# Fitting a helical minibinder to thrombopoietin

This site on thrombopoietin from teleost fish poses a mixed chemical problem. One helix offers a run of leucines with a tryptophan just beyond its end, while neighbouring segments intersperse nonpolar side chains with charged and polar ones. A binder has to cover greasy surface while leaving polar groups access to water or a partner.

Target sequence: MALSRLLLLCMVASEVWNAETRPIDFVCDRESRRDMNTVAEMAAALADCDALKMLPSPIQLPCIKVHKASWERKSAQEKKGDIAATLRALSRSVSVVKTLSQPGCAATLLERLEHTVNNYLHIITHLDIRGSVESPLFSSTAESTHSLSTVLWTFSRLITGKMEWLMADLTHGCP

Starting binder, 81 residues with three helices: NPDEENKKFAKELLKIFKETYKELKKELEEEDDKEEKRKIKRELERAHDMLARIAAKVKSRYARKAKRSMMYYLDDLIQMI

Predicted structure:
């Protein structure tokens, strides 16, 4: 009886709260960006999951290193394209490893990571950026890792680096 | 306004959730059937995963805090089993 009520409360919460963060809220509300970054919680869950000390197959890490001066010369559309390409590569790599993982804490954490990456990708791709420069296709060059800790660190650096820098550029349109 | 409604919902939801968690915790302490406990654990794990998938789109810090608290209570129940 109590189990059924508890499960119902979770479903109601999911329905009410499962509308997407709007791109304008992500740009203009620093609190929303900070709360959306759950990498620390995933890193804590990783520490409690012995099955994930080594990934069952390597993940291709997208390259996130950039000289700040070179980044600043990019248009907002180019910055968006760079970040989106990075998030797509990460999403694909995590999705593959998730399918190879046994049920349990490993599958749960990889699904959380995949979902989180896809949420950022959705927001980034729906940014309304003025600028006519179409991004040339470029491939991300990446090193492989068997360490989910390294993947989480890389993802965190993307969020706090390039992504925050783009949001700062866009805040001029905020009310 | 909408923000006050979101805050009120999160606070009431968490209050009821905590009361229900306490009831379930007591029921689990009294449950002798290991197969039934295993079924309950699987359902709690699914609920935990459901909450984990909610995007950080919630506009109110009260709602975000409520989600984290609900996940904490679910994890506590899972670890009892």
């Amino acid at each position: 009886m109590a189990l059924s009520r508890l499960l119902l409360l979770c479903m109601v919460a999911s329905e009410v709260w499962n509308a997407e963060t709007r791109p304008i809220d992500f740009v203009c509300d620093r609190e929303s960006r900070r709360d959306m970054n759950t990498v620390a919680e995933m890193a804590a869950a990783l520490a409690d999951c012995d099955a994930l000390k080594m990934l069952p197959s390597p993940i291709q890490l997208p390259c996130i290193k950039v000289h700040k001066a070179s980044w600043e010369r990019k248009s907002a559309q180019e910055k968006k394209g760079d970040i989106a390409a990075t998030l797509r590569a990460l999403s694909r790599s995590v999705s593959v490893v998730k399918t190879l993982s046994q049920p349990g804490c490993a599958a749960t954490l990889l699904e959380r990571l995949e979902h989180t990456v896809n949420n950022y990708l959705h927001i980034i791709t729906h940014l309304d950026i003025r600028g006519s420069v179409e991004s040339p296709l470029f491939s991300s060059t990446a090193e492989s890792t068997h360490s989910l800790s390294t993947v989480l660190w890389t993802f965190s650096r993307l969020i706090t680096g390039k992504m925050e820098w783009l949001m700062a550029d866009l805040t001029h349109g905020c009310p | 306004n909408p923000d006050e409604e979101n805050k009120k919902f999160a606070k009431e939801l968490l209050k009821i959730f905590k009361e229900t968690y306490k009831e379930l915790k007591k029921e689990l302490e009294e449950e002798d059937d290991k197969e039934e406990k295993r079924k309950i654990k699987r359902e709690l794990e699914r609920a935990h995963d459901m909450l984990a998938r909610i995007a950080a789109k919630v506009k109110s810090r009260y709602a975000r805090k409520a989600k984290r608290s609900m996940m904490y209570y679910l994890d506590d129940l899972i670890q009892m089993i």

Every structure and binding outcome here is computed, and none comes from an experiment. Each variant is compared with the baseline, the best design so far, and edits always refer to binder residues.

## 1. N6D, K57M and K67F

Is the variant with N6D, K57M and K67F predicted to bind the target worse?

No, better. In helix 2, binder K57 lay against target N18 and E20, whereas M57 meets target T21, R22, P23 and I123, with a backbone hydrogen bond to R22. In helix 3, binder F67 keeps the lysine's contact with target W17 and adds A13. In helix 1, binder D6 hydrogen-bonds to target W17 despite the like charge of target E20 nearby; the asparagine had no steady partner.

The binder shifts, and its E45 and R46 gain salt bridges to target R112 and E111, respectively. Nonpolar side chains plausibly suit these patches better than lysines, but no single edit can take the credit. All three enter the baseline.

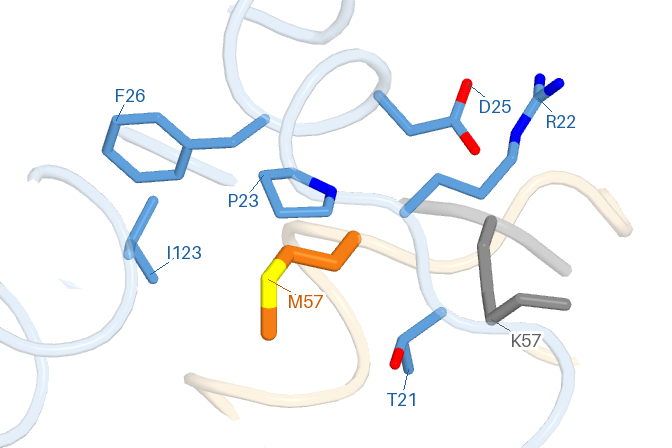
K57M near target R22, P23 and I123, with the old binder laid onto the new pose, the old side chain gray, the new one orange and target residues blue. Dashes in these pictures mark polar contacts in a single prediction; the text goes by what most predictions agree on, which may be fewer bonds.

## 2. A63E

Does predicted binding survive A63E intact?

No, it weakens greatly. Binder A63, in helix 3, rests against target W17, and with glutamate there the binder cannot be placed reliably. A larger, charged group probably fits poorly against the tryptophan ring. The baseline keeps alanine.

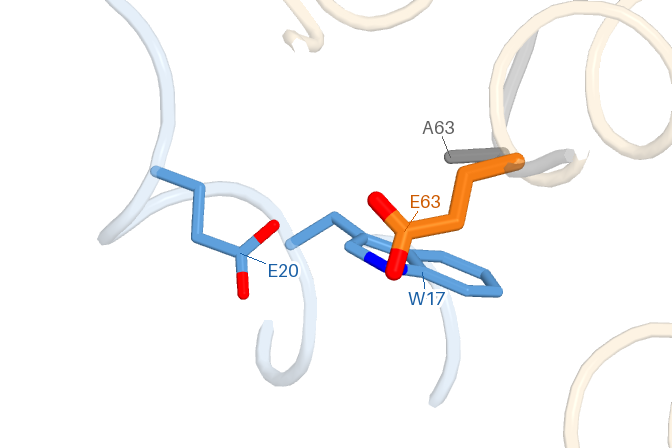
A63E near target W17 and E20, with the variant laid onto the earlier pose.

## 3. T20V, E43D and E45R

How do T20V, E43D and E45R affect the computed thermodynamic favourability of binding?

It goes down sharply. In helix 1, binder V20 retains threonine's contacts with target A2, R5 and L6 and adds L9. In helix 2, binder D43 still touches target L7, while the charge reversal at 45 trades a salt bridge with target R112 for one with E111.

The bridges from binder R46 to target E111 and binder D49 to target R112 also disappear. Disrupted charge pairing is a plausible cause, though the edits are not separated. None is kept.

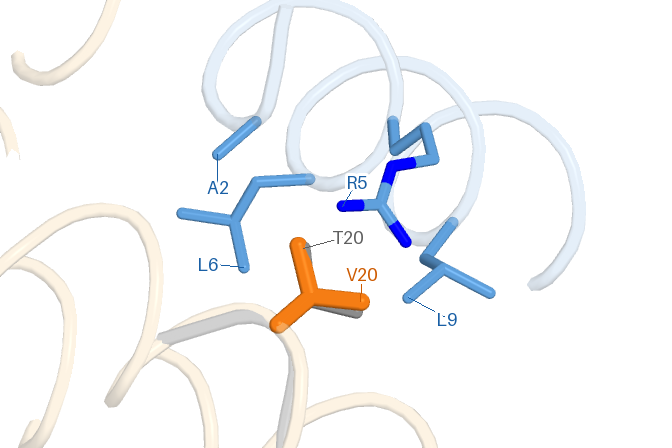
T20V beside target A2, R5, L6 and L9, with the old binder laid onto the new pose.

## 4. A55L

Is the A55L variant expected to bind worse?

Yes, far worse. Binder A55, in helix 2, only grazes target S32, and leucine only grazes target N119. Elsewhere, binder D6 loses its packing against target W17, and binder E45 its bridge to target R112. The added bulk may disturb the surrounding fit while covering little surface itself. Alanine stays.

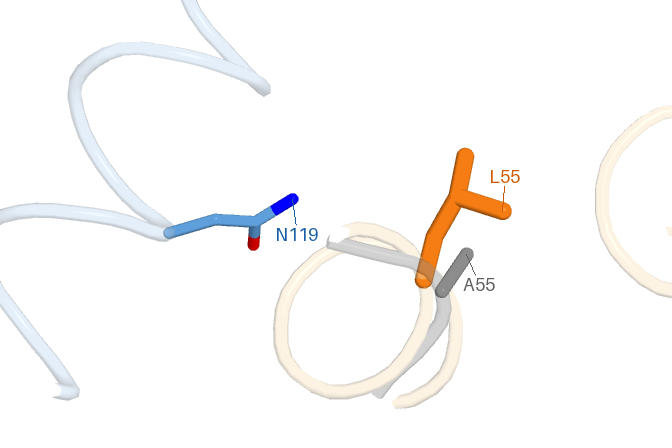
A55L near target N119, with the old binder laid onto the new pose.

## 5. M50Y, A52M and I54T

Does modelled binding survive M50Y, A52M and I54T intact?

No, it becomes much weaker. All three sit in helix 2. Binder M50 touched target C10 and S14, but tyrosine keeps only S14. Binder M52 loses alanine's contact with target M36, while binder T54 meets target S14 as isoleucine did. The binder moves, and its E45 parts from target R112. Lost nonpolar packing may contribute, and the baseline stands.

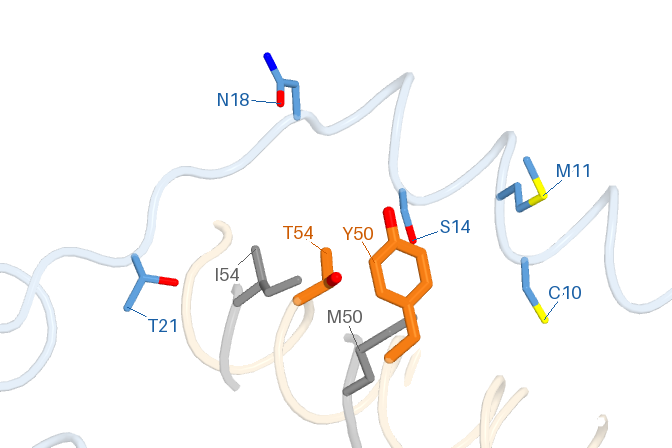
M50Y and I54T near target C10, M11, S14, N18 and T21.

## 6. E27L

How does E27L affect the predicted favourability of binding?

It falls steeply. Binder E27, in helix 1, merely brushes target M1 and A2, and leucine brushes only A2. These contacts do not explain so large a loss. Glutamate is retained.

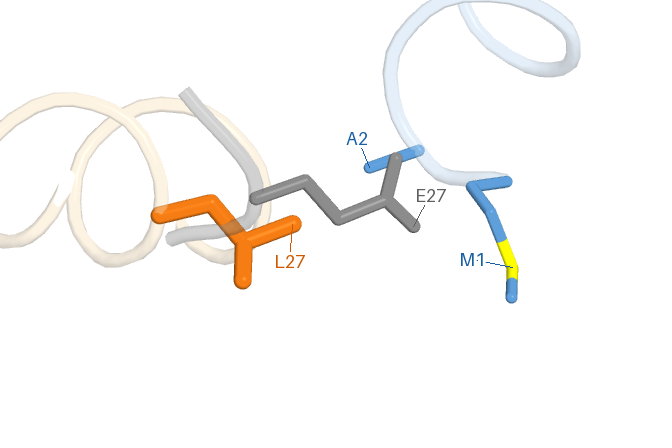
E27L beside target M1 and A2.

## 7. L24I, F67P and M70K

Is the variant with L24I, F67P and M70K predicted to bind worse?

Yes, much worse, and no reliable bound arrangement emerges. In the baseline, binder L24 in helix 1 covers target A2 and L3. In helix 3, binder F67 covers target A13 and W17, and binder M70 meets target C10. Proline can break a helix, lysine brings charge to a nonpolar contact, and isoleucine branches closer to the backbone than leucine. Any could contribute, and none is adopted.

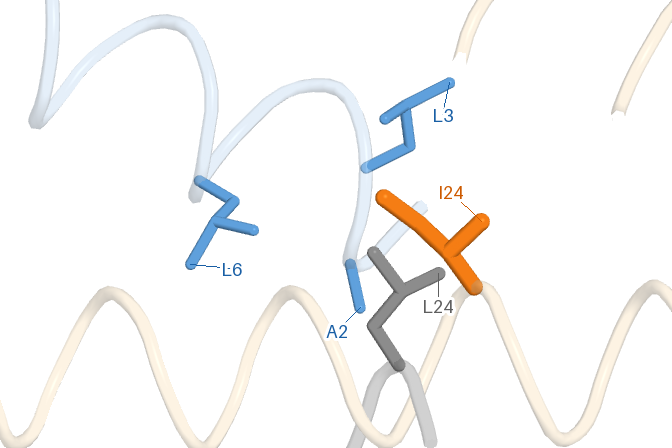
L24I near target A2, L3 and L6, with the variant laid onto the earlier pose.

## 8. E27L, A63R and R68K

Is binding expected to survive E27L, A63R and R68K intact?

No, it weakens severely, leaving the binder's placement uncertain. In the baseline, binder R68 in helix 3 bridges to target D29 and D35, touches E31 and hydrogen-bonds to S32, a network lysine may not reproduce. A63R, like A63E, puts bulk and charge beside target W17. The peripheral E27L is already costly alone, so the others' share is unknown. The baseline is unchanged.

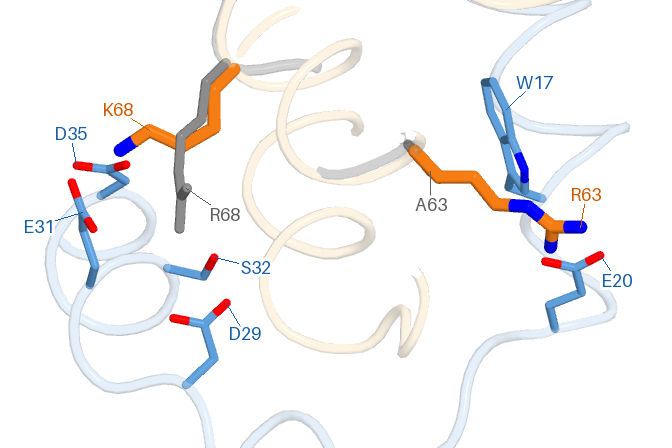
R68K and A63R near target W17, D29, S32 and D35, with the variant laid onto the earlier pose.

## 9. A10L, I40V and R68N

What do A10L, I40V and R68N do to the computed favourability of binding?

It drops a long way. In helix 1, binder L10 sits against target W17, which alanine only skimmed. In helix 2, binder V40 preserves isoleucine's contact with target L3. Binder N68, however, holds none of arginine's partners, target D29, E31, S32 and D35. A short, neutral side chain cannot form those salt bridges, which may explain part of the decline. The edits are discarded.

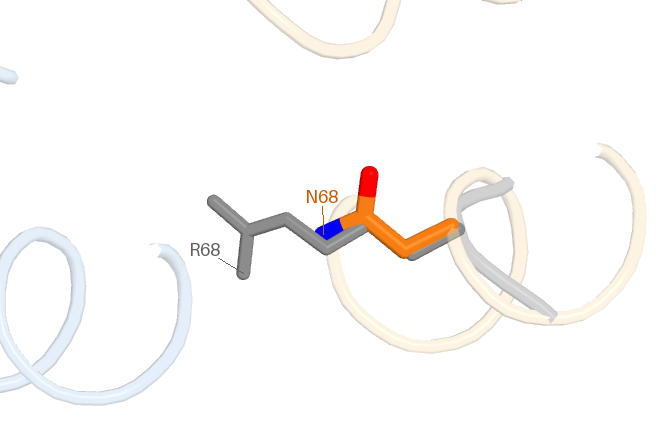
R68N, with the old binder laid onto the new pose and no target residue close enough to draw.

## 10. R53L

Is the R53L variant predicted to bind the target worse?

No, far better. Binder R53, in helix 2, touched and hydrogen-bonded to target N119. Leucine gives up the hydrogen bond but nestles against target N119, H122 and I123. A histidine ring and an isoleucine offer surface that leucine can cover without the cost of stripping water from a charge, which probably accounts for the gain. R53L joins the baseline.

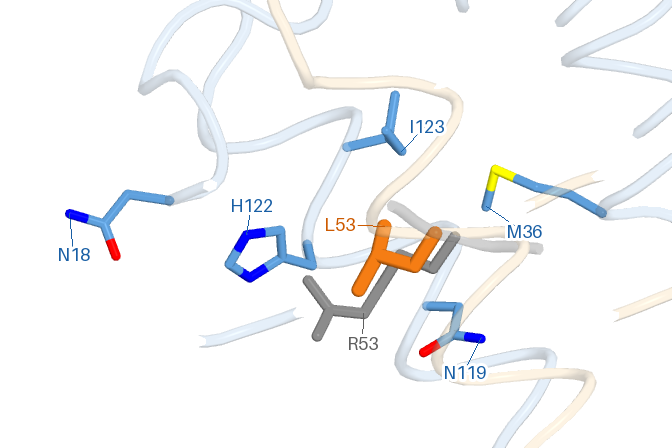
R53L among target N18, M36, N119, H122 and I123.

## 11. D6L, E43H and M70W

Does predicted binding survive D6L, E43H and M70W intact?

No, it weakens. Binder L6 still touches target W17 but cannot make aspartate's hydrogen bond. Binder H43 keeps glutamate's contacts with target L3 and L7. Binder W70 reaches target L9 and A13 as well as methionine's partner, C10.

Meanwhile, binder F9, L13 and F17 lose contact with target W17, L9 and C10, respectively. The new tryptophan may crowd helix 1, though its effect is not isolated. The baseline holds.

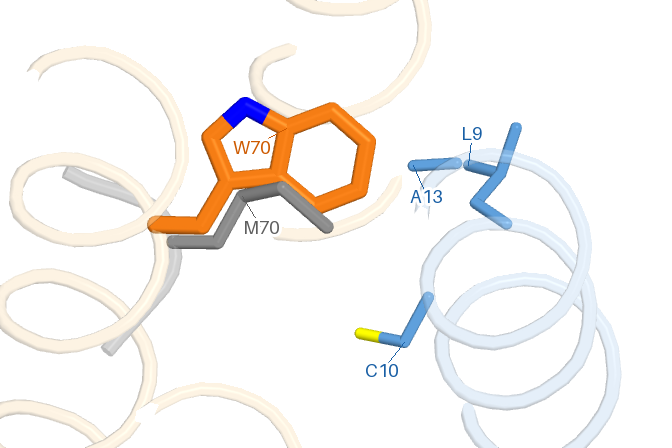
M70W against target L9, C10 and A13.

## 12. F9L, T20V and R68Y

How is the modelled favourability of binding affected by F9L, T20V and R68Y?

It goes down greatly. Binder F9, in helix 1, spanned target V16 and W17, while leucine reaches only W17. Binder V20 again adds target L9. The binder repositions, and its Y68 lies against target R112, abandoning arginine's links to target D29, S32 and D35. Losing that network is a plausible contributor, as with R68N. Nothing is carried forward.

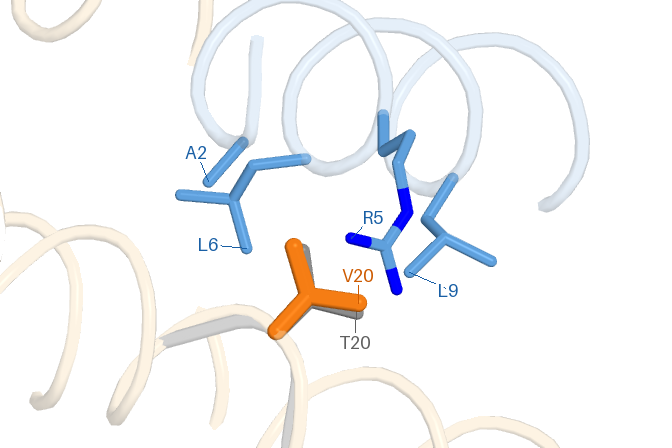
T20V near target A2, R5, L6 and L9, with the old binder laid onto the new pose.

## 13. A52Q

Is the A52Q variant expected to bind worse?

Yes, by a wide margin. Binder A52, in helix 2, sits against target M36, whereas glutamine hydrogen-bonds to target N119. Binder R42 and E45 lose their bridges to target E111 and R112, and binder A56 loses a backbone hydrogen bond to target D25. Methionine here also lost target M36, suggesting that the position suits a small side chain. Alanine remains.

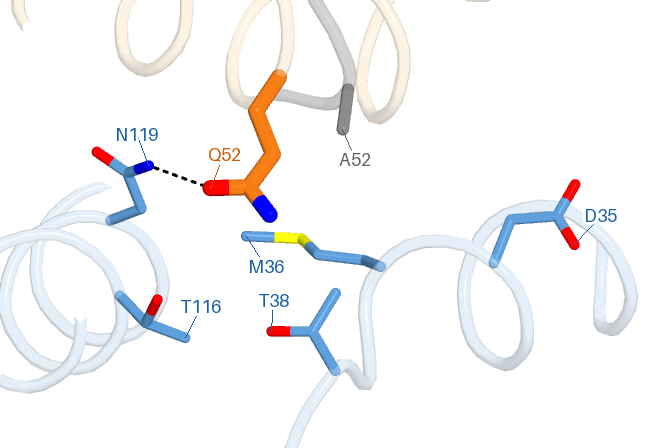
A52Q among target D35, M36, T38, T116 and N119.

## 14. M71E

Does computed binding survive M71E intact?

No, it weakens sharply. Binder M71, in helix 3, lies against target D35, but glutamate finds no lasting partner. The binder shifts and loses the bridges from its R42 and E45 to target E111 and R112. Repulsion between the new carboxylate and target D35 is a likely cause. The baseline keeps methionine.

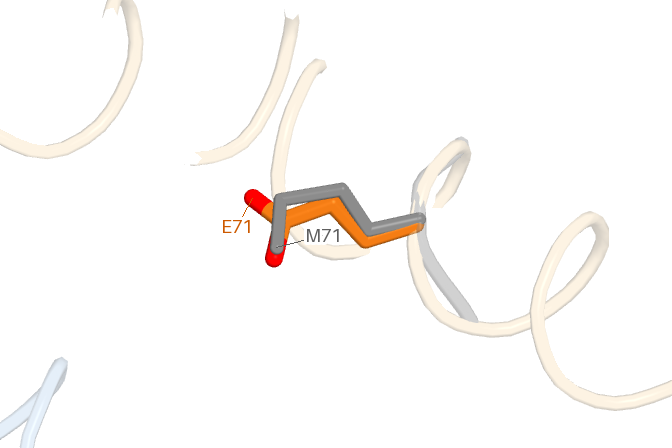
M71E, with the old binder laid onto the new pose and no target residue near enough to show.

## 15. T20W

How does T20W affect the predicted thermodynamic favourability of binding?

It falls greatly. Binder T20, in helix 1, fits against target A2, R5 and L6. Tryptophan touches target A2, L3 and L6 and hydrogen-bonds to the A2 backbone. Along the same helix, however, binder I16 loses target L9 and binder D6 loses target W17. The large ring may lever the helix out of position. Threonine stays.

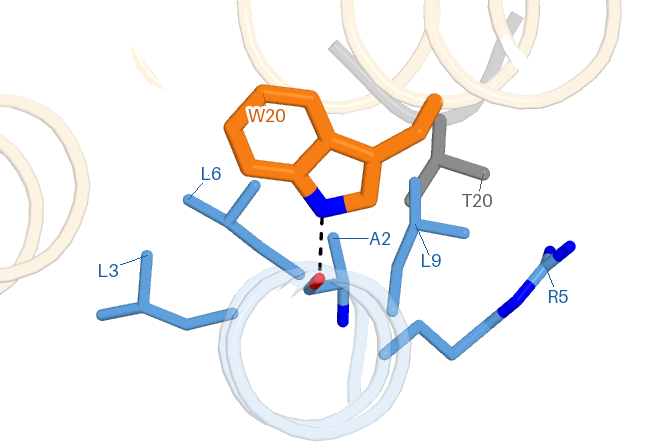
T20W beside target A2, L3, R5, L6 and L9.

## What this target wants from a binder

The best design is variant 10, carrying N6D, R53L, K57M and K67F. It is predicted to bind far better than the start, and its interface is modelled with confidence.

Final sequence: NPDEEDKKFAKELLKIFKETYKELKKELEEEDDKEEKRKIKRELERAHDMLALIAAMVKSRYARKAFRSMMYYLDDLIQMI

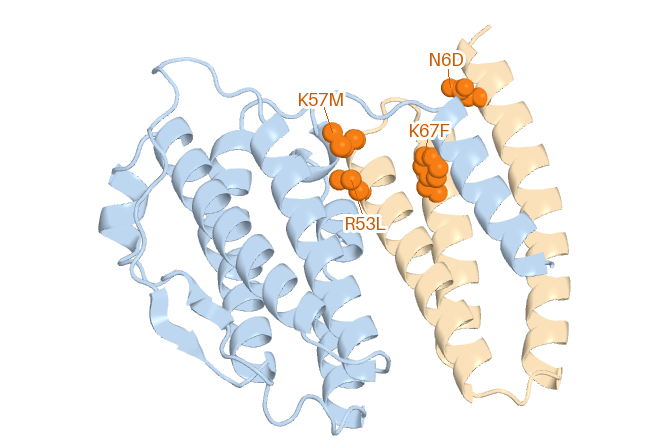
The final complex, with the target pale blue, the binder pale orange and side chains that differ from the start as orange spheres.

The predictions favour largely nonpolar cover for the target's first helix and W17, supplied by binder residues including F9, L13, F17, L24, F67 and M70, with a hydrogen bond from binder D6. They also favour nonpolar side chains at binder 53 and 57, facing target H122 and I123. Leucine at 53 has the clearest support, because it is tested alone.

Around these patches, the favoured design pairs charges: binder R68 with target D29 and D35, binder R42 and R46 with target E111, and binder E45 and D49 with target R112. Positions 45 and 68 are edited only alongside others, so their individual worth is inferred.

Finally, the predictions favour keeping alanine at binder 52, 55 and 63, threonine over tryptophan at 20 and, for unclear reasons, glutamate at 27. They disfavour an acid at binder 71, facing target D35, and larger side chains that gain a local contact at the expense of the wider fit.